The target is a YCII-related domain-containing protein from Alphaproteobacteria: MANFIIIYHAATSYPSSPEEGKANQAKWMQWTKDLGDAMINPGTPLGKSMMVSSDGVSETDTGLTGYTVVEAPDLDAAVEIAKGCPYLDMGAVEVAEMKSMGG

The starting antibody Fv, numbered sequentially along each chain: VH: EVQLQQSGAELVRAGSSVKMSCKASGYTFKFYYTNWVKQRPGQGLEWIGYISNFSGNTKYNEKFKGKTTLTVDKSSSTAYMQLRSLTSEDSAVYFCARSFEMPFNGVFDYWGQGTTLTVSS VL: DISMTQGTSSLSARLGDRVTISCRASQDIRWLLNWYQQKPDGTVSLLIYYATNLQSGVPSRFSGSGSGTDYSLTISTLEQEDIATYFCQQFESLPYTFGGGTKLEIK

Structure prediction before any mutation:
């Protein structure tokens, strides 16, 4: 078992009606219920993001809008969790293992 | 069954502080925000602020900043509101209400029964 | 802050009447509006969320409509148990704000 970050990239679509809002909320409620204790950190929304390098500062290509931390046995399982993430109706997500420093 | 059970009525002196509680049951506490709402007798509702039941991060209505402190105890699934420097203007019924954390919060789908605070001179 | 105005603070109607309660926002709130019912004993419950969606367990005689700045709650056939005060609430932006309430009475 390991922890995996699911990073939410810039949204290209948002709920545009009361019906879409209800459907989106229901998907989030079901996803969090299905995860239960496997949802380690529900995360927070993120504001504007900037890329900083030794060459300077620029806006990111994909942006960041939020994150969630989940527990799964391996990366393949974490990716399957992310395939069910309701954020996919709005934008792409990126999944990475949060490796232990001592292990 | 979703429940938010609030602490009992309070009678306190002006100038003092009070801390009231909102105990949650029947749902996974960490997936929700706890919101607090003030209602003075015969008047409307004012949103005081919310707290993330997971992180403890807070947001206050500017009108209540400095007056209120919101906290949570995750181990007991209980949210708290402390009011300080009490005046007669703080005499009201105070509700807690939950909202879902992801991605929208602002729909208060379940409310506590309210705690009546009376501030005496 | 977004102010919410309910144009009528008190409303009397007969059993079986169609009742409409209005709510106006000071700016566009994009259907991010809820309706709450406060019974005479002080208990508060959600009726409508996202302007038009009926909360589970709420009778189908309740409905919500509107967009932009103008919203309405309708009770198609007024019943005795509908005696309550009704509040709209926006969540487009912080602070969340409520309308002043409309007290519904049976005449």
């Amino acid at each position: 078992m390991a922890n995996f970050i699911i990073i939410y990239h810039a949204a290209t679509s948002y709920p545009s009606s009361p019906e879409e809002g209800k459907a989106n909320q229901a998907k989030w409620m079901q996803w969090t219920k299905d995860l239960g204790d496997a949802m380690i950190n529900p995360g927070t929304p993120l504001g504007k993001s900037m890329m900083v390098s030794s060459d300077g500062v620029s806006e990111t290509d994909t942006g960041l809008t939020g994150y969630t931390v989940v527990e799964a046995p391996d990366l393949d399982a974490a990716v399957e969790i992310a395939k069910g993430c309701p954020y996919l109706d709005m934008g792409a997500v990126e999944v990475a293992e949060m490796k232990s420093m001592g292990g | 069954e979703v429940q938010l059970q609030q602490s009992g009525a309070e009678l306190v002196r002006a100038g003092s502080s009070v801390k009231m509680s909102c105990k949650a049951s029947g749902y996974t506490f960490k997936f929700y925000y706890t919101n607090w709402v003030k209602q003075r007798p015969g008047q409307g509702l004012e949103w005081i602020g919310y707290i993330s039941n997971f992180s403890g991060n807070t947001k206050y209505n500017e009108k209540f900043k400095g007056k209120t402190t919101l906290t949570v105890d995750k181990s007991s699934s209980t949210a708290y509101m402390q009011l300080r420097s009490l005046t007669s203007e703080d005499s009201a019924v105070y509700f807690c209400a939950r909202s879902f954390e992801m991605p929208f919060n602002g729909v208060f789908d379940y409310w506590g029964q309210g705690t009546t605070l009376t501030v005496s001179s | 802050d977004i102010s919410m105005t309910q144009g009528t603070s008190s409303l009397s109607a007969r059993l079986g009447d169609r009742v409409t309660i209005s709510c106006r926002a000071s700016q566009d709130i994009r259907w991010l509006l809820n309706w709450y019912q406060q019974k005479p004993d002080g208990t508060v419950s959600l009726l409508i969320y996202y302007a038009t969606n009926l909360q589970s367990g709420v009778p189908s005689r309740f409905s919500g409509s509107g967009s932009g700045t103008d919203y309405s709650l309708t009770i198609s056939t007024l019943e005795q148990e509908d005696i309550a005060t009704y509040f709209c609430q926006q969540f487009e932006s912080l602070p969340y704000t409520f309308g002043g309430g409309t007290k519904l009475e049976i005449k």

All structures and outcomes here are computed predictions, with no laboratory measurement behind them.

## Trial 1

Heavy Phe31 touches target Thr32 and Met39, while light Trp31 covers target Pro15 through Pro18 and Gly21. Do heavy F31Y and light W31G improve binding over the starting design?

Result: No, predicted binding declines sharply, and the start remains the running best. The model cannot place this variant reliably. Losing tryptophan's broad ring is a plausible cause, though the added hydroxyl may share the blame.

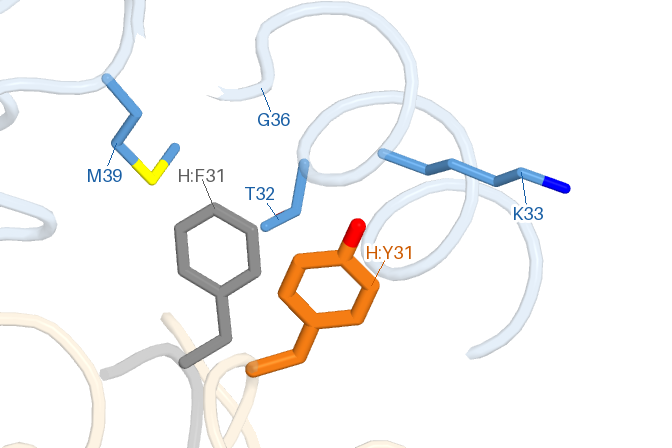
Heavy F31Y beside target Thr32, Lys33, Gly36 and Met39, with the old side chain gray, the new one orange and the target blue. These views use one predicted model apiece and draw its polar contacts as dashes; only those that persist from model to model count as bonds in the text.

## Trial 2

Heavy Pro103, in CDR-H3, rests against target Trp28. Light Asn53, in CDR-L2, touches target Lys22 and hydrogen-bonds to the Pro18 backbone. Heavy P103G with light N53V: keep, cut or indifferent?

Result: Keep; predicted binding improves, and both mutations enter the running best. Gly103 only grazes target Gln25 and Trp28, and Val53 retains Lys22 without the hydrogen bond. Heavy Lys30 trades its hydrogen bond to target Met39 for a salt bridge with Asp37. Glycine may let the loop settle better, but this pair cannot assign credit.

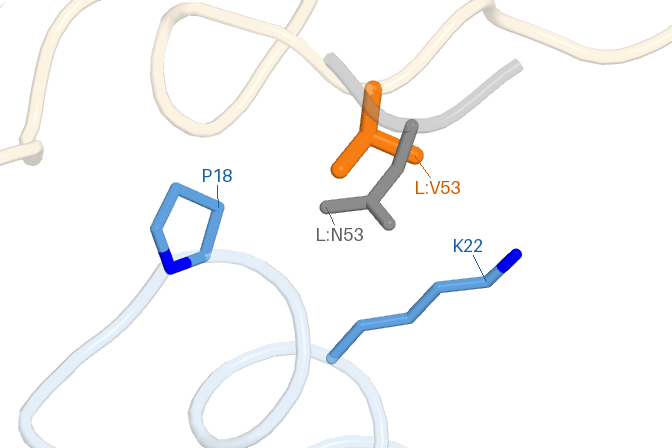
Light N53V beside target Pro18 and Lys22.

## Trial 3

Heavy Met102 touches target Trp28 and Pro42, and its backbone hydrogen-bonds to Gln25. Light Trp31 covers target Pro15, Ser17, Pro18 and Gly21. Do heavy M102F and light W31F improve complementarity?

Result: No, predicted binding is about unchanged, so neither is kept. Phe102 adds target Met39 but loses the hydrogen bond. Light Phe31 lies along target Ser16 to Pro18, suggesting that a smaller ring can serve there.

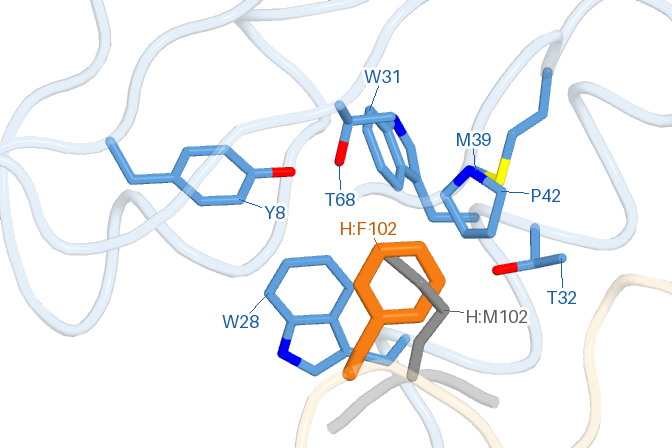
Heavy M102F among target Trp28, Thr32, Met39 and Pro42.

## Trial 4

Heavy Phe54, in CDR-H2, lies against target Met39, Ile40 and Pro42, and heavy Phe100 against target Met29 and Thr32. Is binding better after heavy F54T and F100I?

Result: It is predicted to be worse, and both are dropped. Thr54 reaches only Pro42, and Ile100 only Met29. These shorter, branched side chains probably cover too little nonpolar surface.

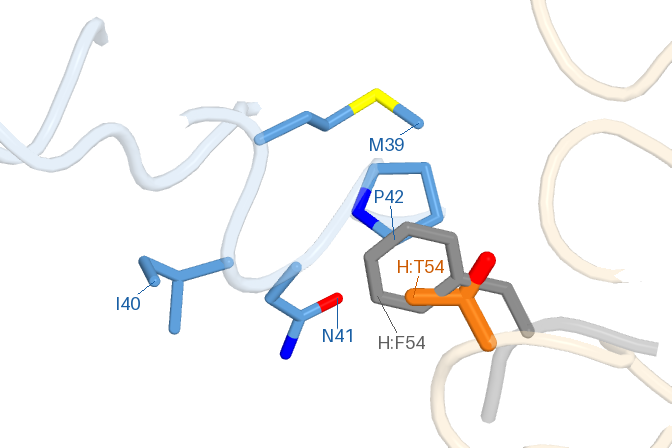
Heavy F54T beside target Met39, Ile40, Asn41 and Pro42.

## Trial 5

Heavy Phe104 touches target Pro15 and Asn24, with a backbone hydrogen bond to Gln25. Light Tyr50 spans target Pro18, Gly21 and Lys22. Would you expect heavy F104Y and light Y50R to loosen the hold?

Result: Yes, the modelled hold loosens greatly, and neither is kept. Tyr104 merely brushes Gln25. Arg50 hydrogen-bonds to Gln25 but keeps only Gly21 of its old partners. A poorly accommodated hydroxyl or a positive charge near Lys22 could be responsible.

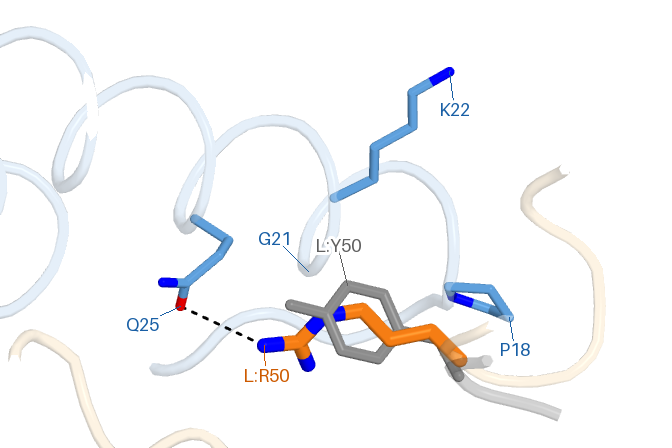
Light Y50R beside target Pro18, Gly21, Lys22 and Gln25.

## Trial 6

Light Tyr49, a framework residue, grazes target Lys22, while light Tyr50 covers Pro18, Gly21 and Lys22. Is binding gained or reduced with light Y49D and Y50M?

Result: Neither; predicted binding is level, and the running best stands. Asp49 forms a salt bridge with Lys22, while Met50 loses Pro18. The effects may cancel, or both may be small.

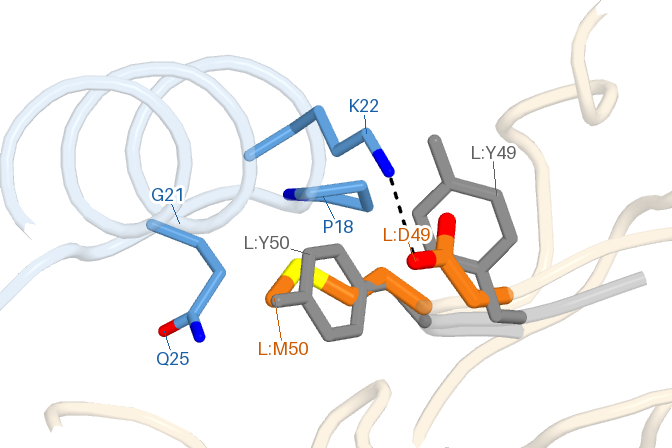
Light Y49D and Y50M beside target Pro18, Gly21, Lys22 and Gln25.

## Trial 7

Heavy Met102 sits against target Trp28 and Pro42. Does heavy M102F alone improve on the running best?

Result: No, predicted binding is on a par, so methionine stays. The ring adds target Thr32 and Met39 and keeps the backbone bond to Gln25, but heavy Lys30 loses its salt bridge. The site seems to accept either hydrophobic side chain.

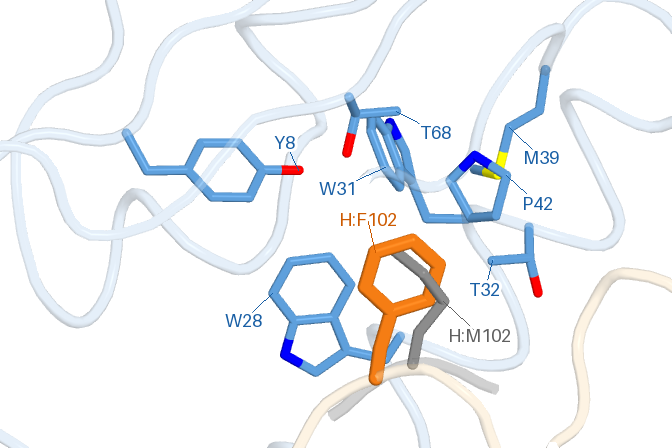
Heavy M102F among target Trp28, Thr32, Met39 and Pro42.

## Trial 8

Heavy Phe54 meets target Met39, Ile40 and Pro42, and light Trp31 lies over the target's Pro15 loop. What is the call on heavy F54W with light W31S?

Result: Cut; predicted binding is far worse, with no dependable placement of the antibody. As in trial 1, a small residue replaces light Trp31, which makes that loss a suspect. The bulkier Trp54 may also fit poorly.

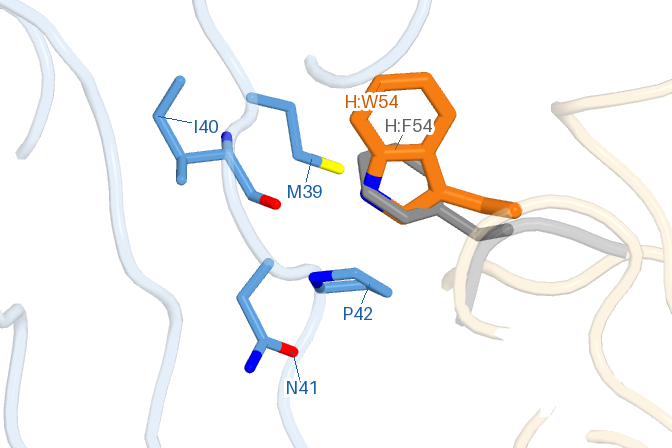
Heavy F54W, laid onto the earlier design's pose, beside target Met39, Ile40, Asn41 and Pro42.

## Trial 9

Heavy Phe100 touches target Met29 and Thr32, and light Trp31 touches target Pro15, Ser17, Pro18 and Gly21. Do heavy F100M and light W31Y make a better fit?

Result: No, predicted binding worsens greatly, and both are discarded. Light Tyr31 keeps those partners, adds Ser16 and hydrogen-bonds to the Pro15 backbone. Met100 trades Thr32 for Trp28, and heavy Met102 loses its bond to Gln25. A disturbed CDR-H3 may contribute, but the contacts hardly explain so large a drop.

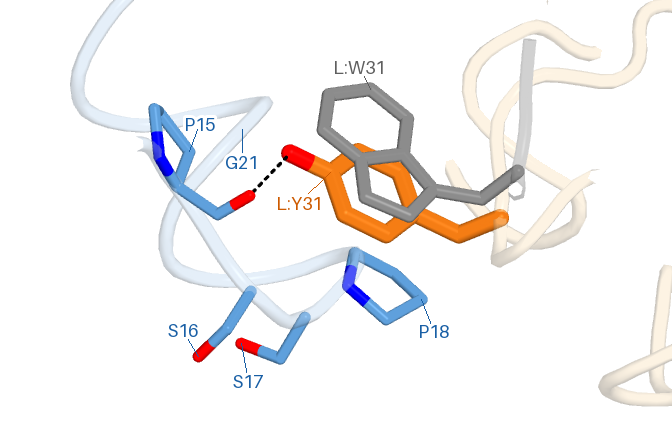
Light W31Y beside target Pro15, Ser16, Ser17, Pro18 and Gly21.

## Trial 10

Heavy Phe54 rests on target Met39, Ile40 and Pro42, and light Val53 on target Lys22. Is binding better after heavy F54Y and light V53E?

Result: No, it is predicted to be worse, so neither stays. Tyr54 hydrogen-bonds to the Ile40 backbone and adds Asn41 but loses Met39. Glu53 pairs with Lys22 yet comes close to target Glu19. Repulsion and the cost of shedding water may outweigh the new bonds.

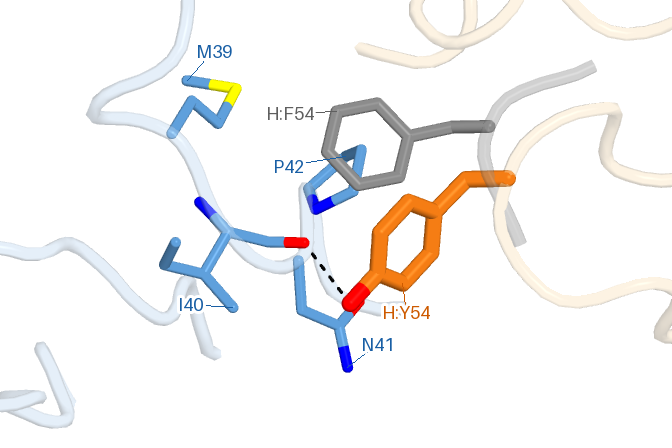
Heavy F54Y beside target Met39, Ile40, Asn41 and Pro42.

## Trial 11

Heavy Gly103 makes only glancing contact with target Gln25 and Trp28. Would restoring proline, heavy G103P, loosen the hold?

Result: Yes, the predicted hold loosens, so glycine stays. Proline regains Trp28, but neighboring heavy Met102 loses target Pro42 and its backbone bond to Gln25. Proline's rigidity probably constrains the loop unfavorably, which supports a role for glycine in trial 2.

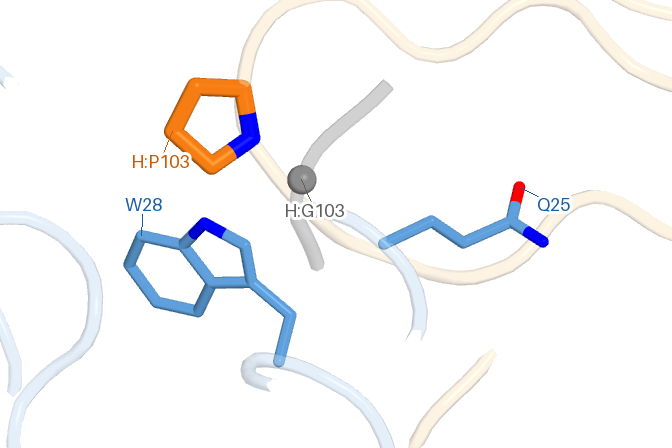
Heavy G103P beside target Gln25 and Trp28.

## Trial 12

Heavy Ser52, in CDR-H2, has no consistent contact with the target. Is binding gained or reduced with heavy S52H?

Result: Neither, by prediction, and serine is retained. His52 hydrogen-bonds to the backbone of target Gly43, while heavy Lys30 loses its salt bridge. A bond at the rim may do little more than replace one to water.

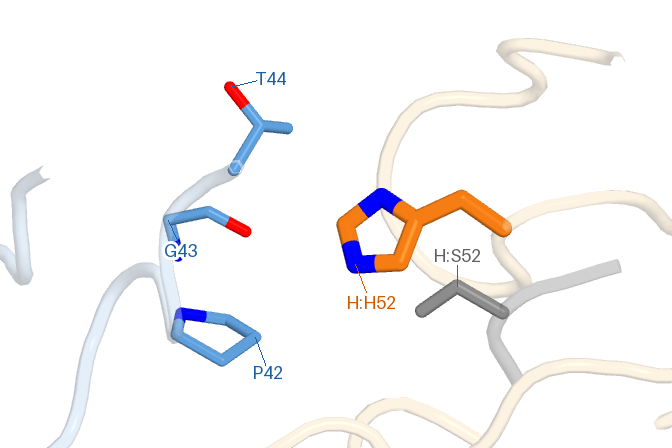
Heavy S52H beside target Pro42, Gly43 and Thr44.

## Trial 13

Light Thr52, in CDR-L2, just brushes target Pro18. Does light T52I bind better than the running best?

Result: No, predicted binding is comparable, and the mutation is left out. Isoleucine sits more firmly against Pro18, but this peripheral contact is probably too small to matter.

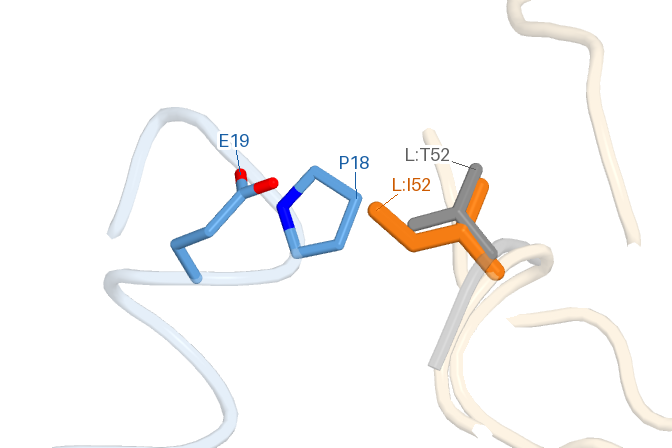
Light T52I beside target Pro18 and Glu19.

## Trial 14

Light Trp31 and Tyr50 together cover the target from Pro15 to Lys22, sharing Pro18 and Gly21. Light W31S with Y50Q: keep, cut or indifferent?

Result: Cut; predicted binding falls steeply, and the model finds no convincing arrangement. Proline and glycine offer surfaces that suit flat rings, and two polar replacements likely leave the light chain little to rest on.

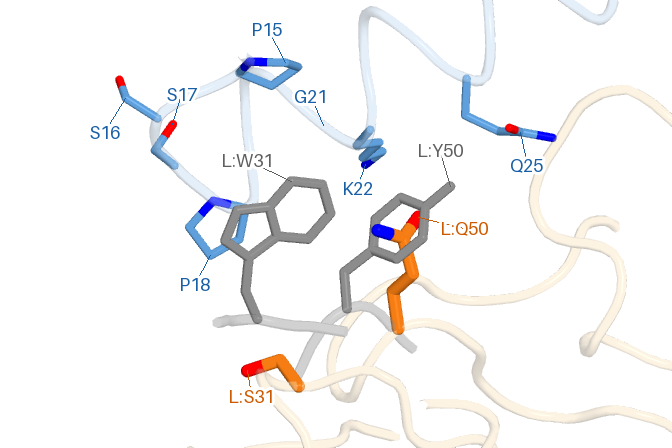
Light W31S and Y50Q beside target Pro15 through Pro18, Gly21, Lys22 and Gln25.

## Trial 15

Heavy Glu101, in CDR-H3, lies against target Pro42. Does heavy E101L improve complementarity?

Result: Yes, predicted binding improves, and Leu101 joins the running best. It touches the same proline, while heavy Phe104 gains target Met90. Leucine probably suits this nonpolar spot because it avoids partly burying a charge.

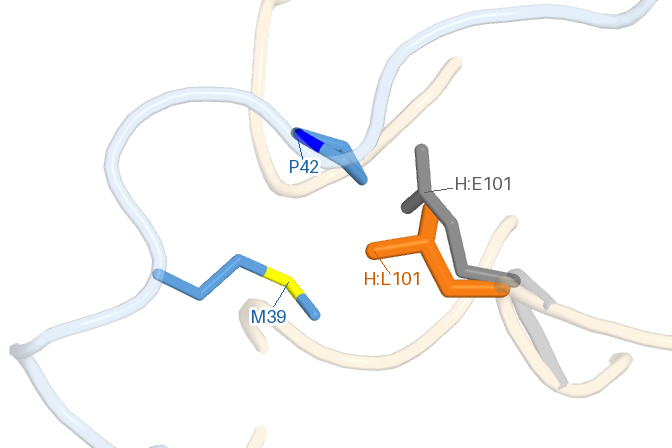
Heavy E101L beside target Met39 and Pro42.

## Trial 16

Heavy Phe100 leans on Met29 and Thr32 of a target helix. Is binding better after heavy F100N?

Result: No, it is predicted to be worse, so phenylalanine stays. Asn100 only skims target Gln25 and Met29. With other contacts unchanged, the loss likely reflects the missing hydrophobic ring.

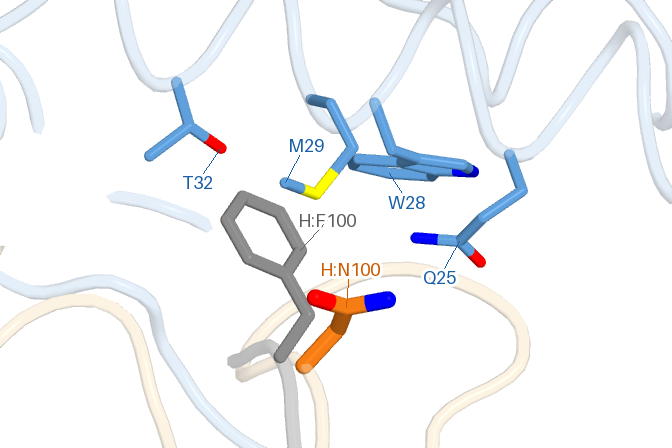
Heavy F100N beside target Gln25, Trp28, Met29 and Thr32.

## Trial 17

Heavy Phe100 touches target Met29 and Thr32, while heavy Phe104 now meets target Pro15, Asn24 and Met90. Would heavy F100I and F104Y loosen the hold?

Result: Yes, the predicted loss is large, and both are rejected. Ile100 loses Thr32. Tyr104 keeps Pro15 and the backbone bond to Gln25 but loses Asn24 and Met90. Both trials containing F104Y fare very poorly, hinting that its hydroxyl is unwelcome, though it is never tested alone.

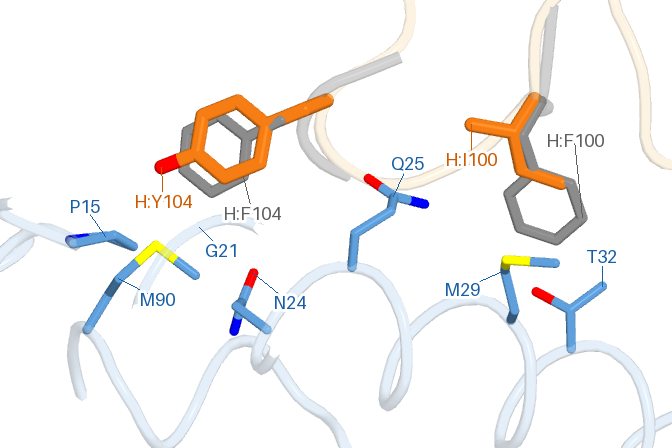
Heavy F100I and F104Y beside target Pro15, Asn24, Gln25, Met29, Thr32 and Met90.

## Trial 18

Heavy Met102 touches target Trp28 and Pro42, and heavy Phe104 touches target Pro15, Asn24 and Met90. Both backbones hydrogen-bond to target Gln25. Is binding gained or reduced with heavy M102F and F104P?

Result: Reduced, according to the prediction, and neither is kept. Phe102 adds Thr32 and Met39, but Pro104 only grazes Gln25, and both hydrogen bonds vanish. Since M102F alone is neutral in trial 7, the likelier cause is proline, which lacks both an aromatic ring and a backbone NH.

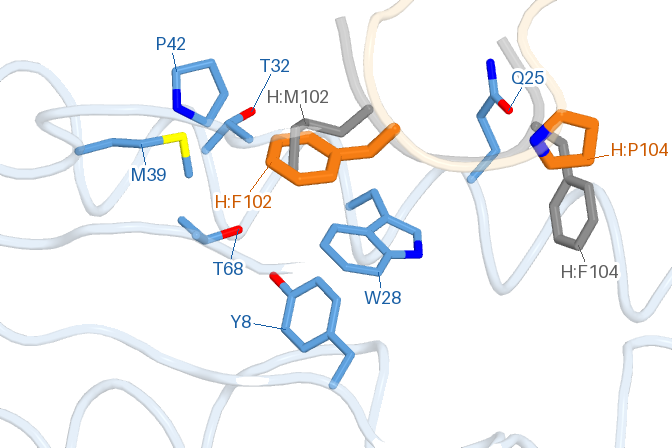
Heavy M102F and F104P beside target Gln25, Trp28, Thr32, Met39 and Pro42.

## What this target wants

The best design carries heavy E101L, heavy P103G and light N53V. It has a confidently modelled interface and is predicted to bind better than the start.

Its sequence: VH: EVQLQQSGAELVRAGSSVKMSCKASGYTFKFYYTNWVKQRPGQGLEWIGYISNFSGNTKYNEKFKGKTTLTVDKSSSTAYMQLRSLTSEDSAVYFCARSFLMGFNGVFDYWGQGTTLTVSS VL: DISMTQGTSSLSARLGDRVTISCRASQDIRWLLNWYQQKPDGTVSLLIYYATVLQSGVPSRFSGSGSGTDYSLTISTLEQEDIATYFCQQFESLPYTFGGGTKLEIK

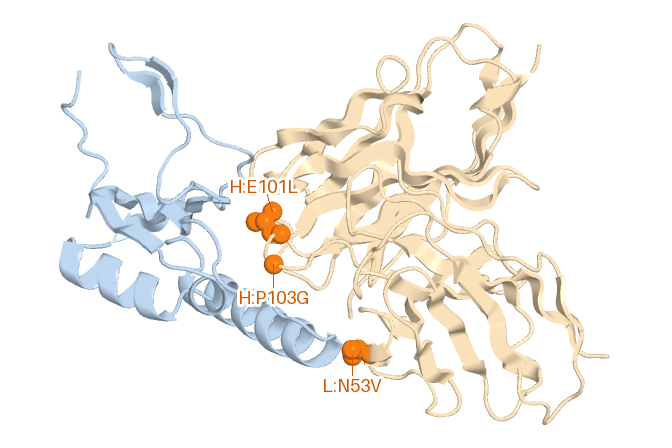
The final complex, with the target pale blue, the binder pale orange and side chains that differ from the start as orange spheres.

The predictions favor a largely nonpolar CDR-H3. Heavy 100 prefers phenylalanine against target Met29 and Thr32, heavy 101 prefers leucine to glutamate against Pro42, and heavy 102 accepts methionine or phenylalanine against Trp28. Glycine beats proline at heavy 103, plausibly by helping the flanking backbone hydrogen-bond to target Gln25.

Mutations tried only in pairs also point to phenylalanine at heavy 104, by target Pro15, Asn24 and Met90, and at heavy 54, by target Met39, Ile40 and Pro42. On the light chain, they favor tryptophan or phenylalanine at 31 over the target's Pro15 loop, supported by Tyr50 and Val53 around target Pro18 and Lys22.

The predictions argue against small residues at light 31, smaller replacements for heavy Phe100, and probably tyrosine or proline at heavy 104. Extra hydrogen bonds and salt bridges at the rim bring no clear predicted gain, so preserving the rings and the CDR-H3 backbone contacts comes first.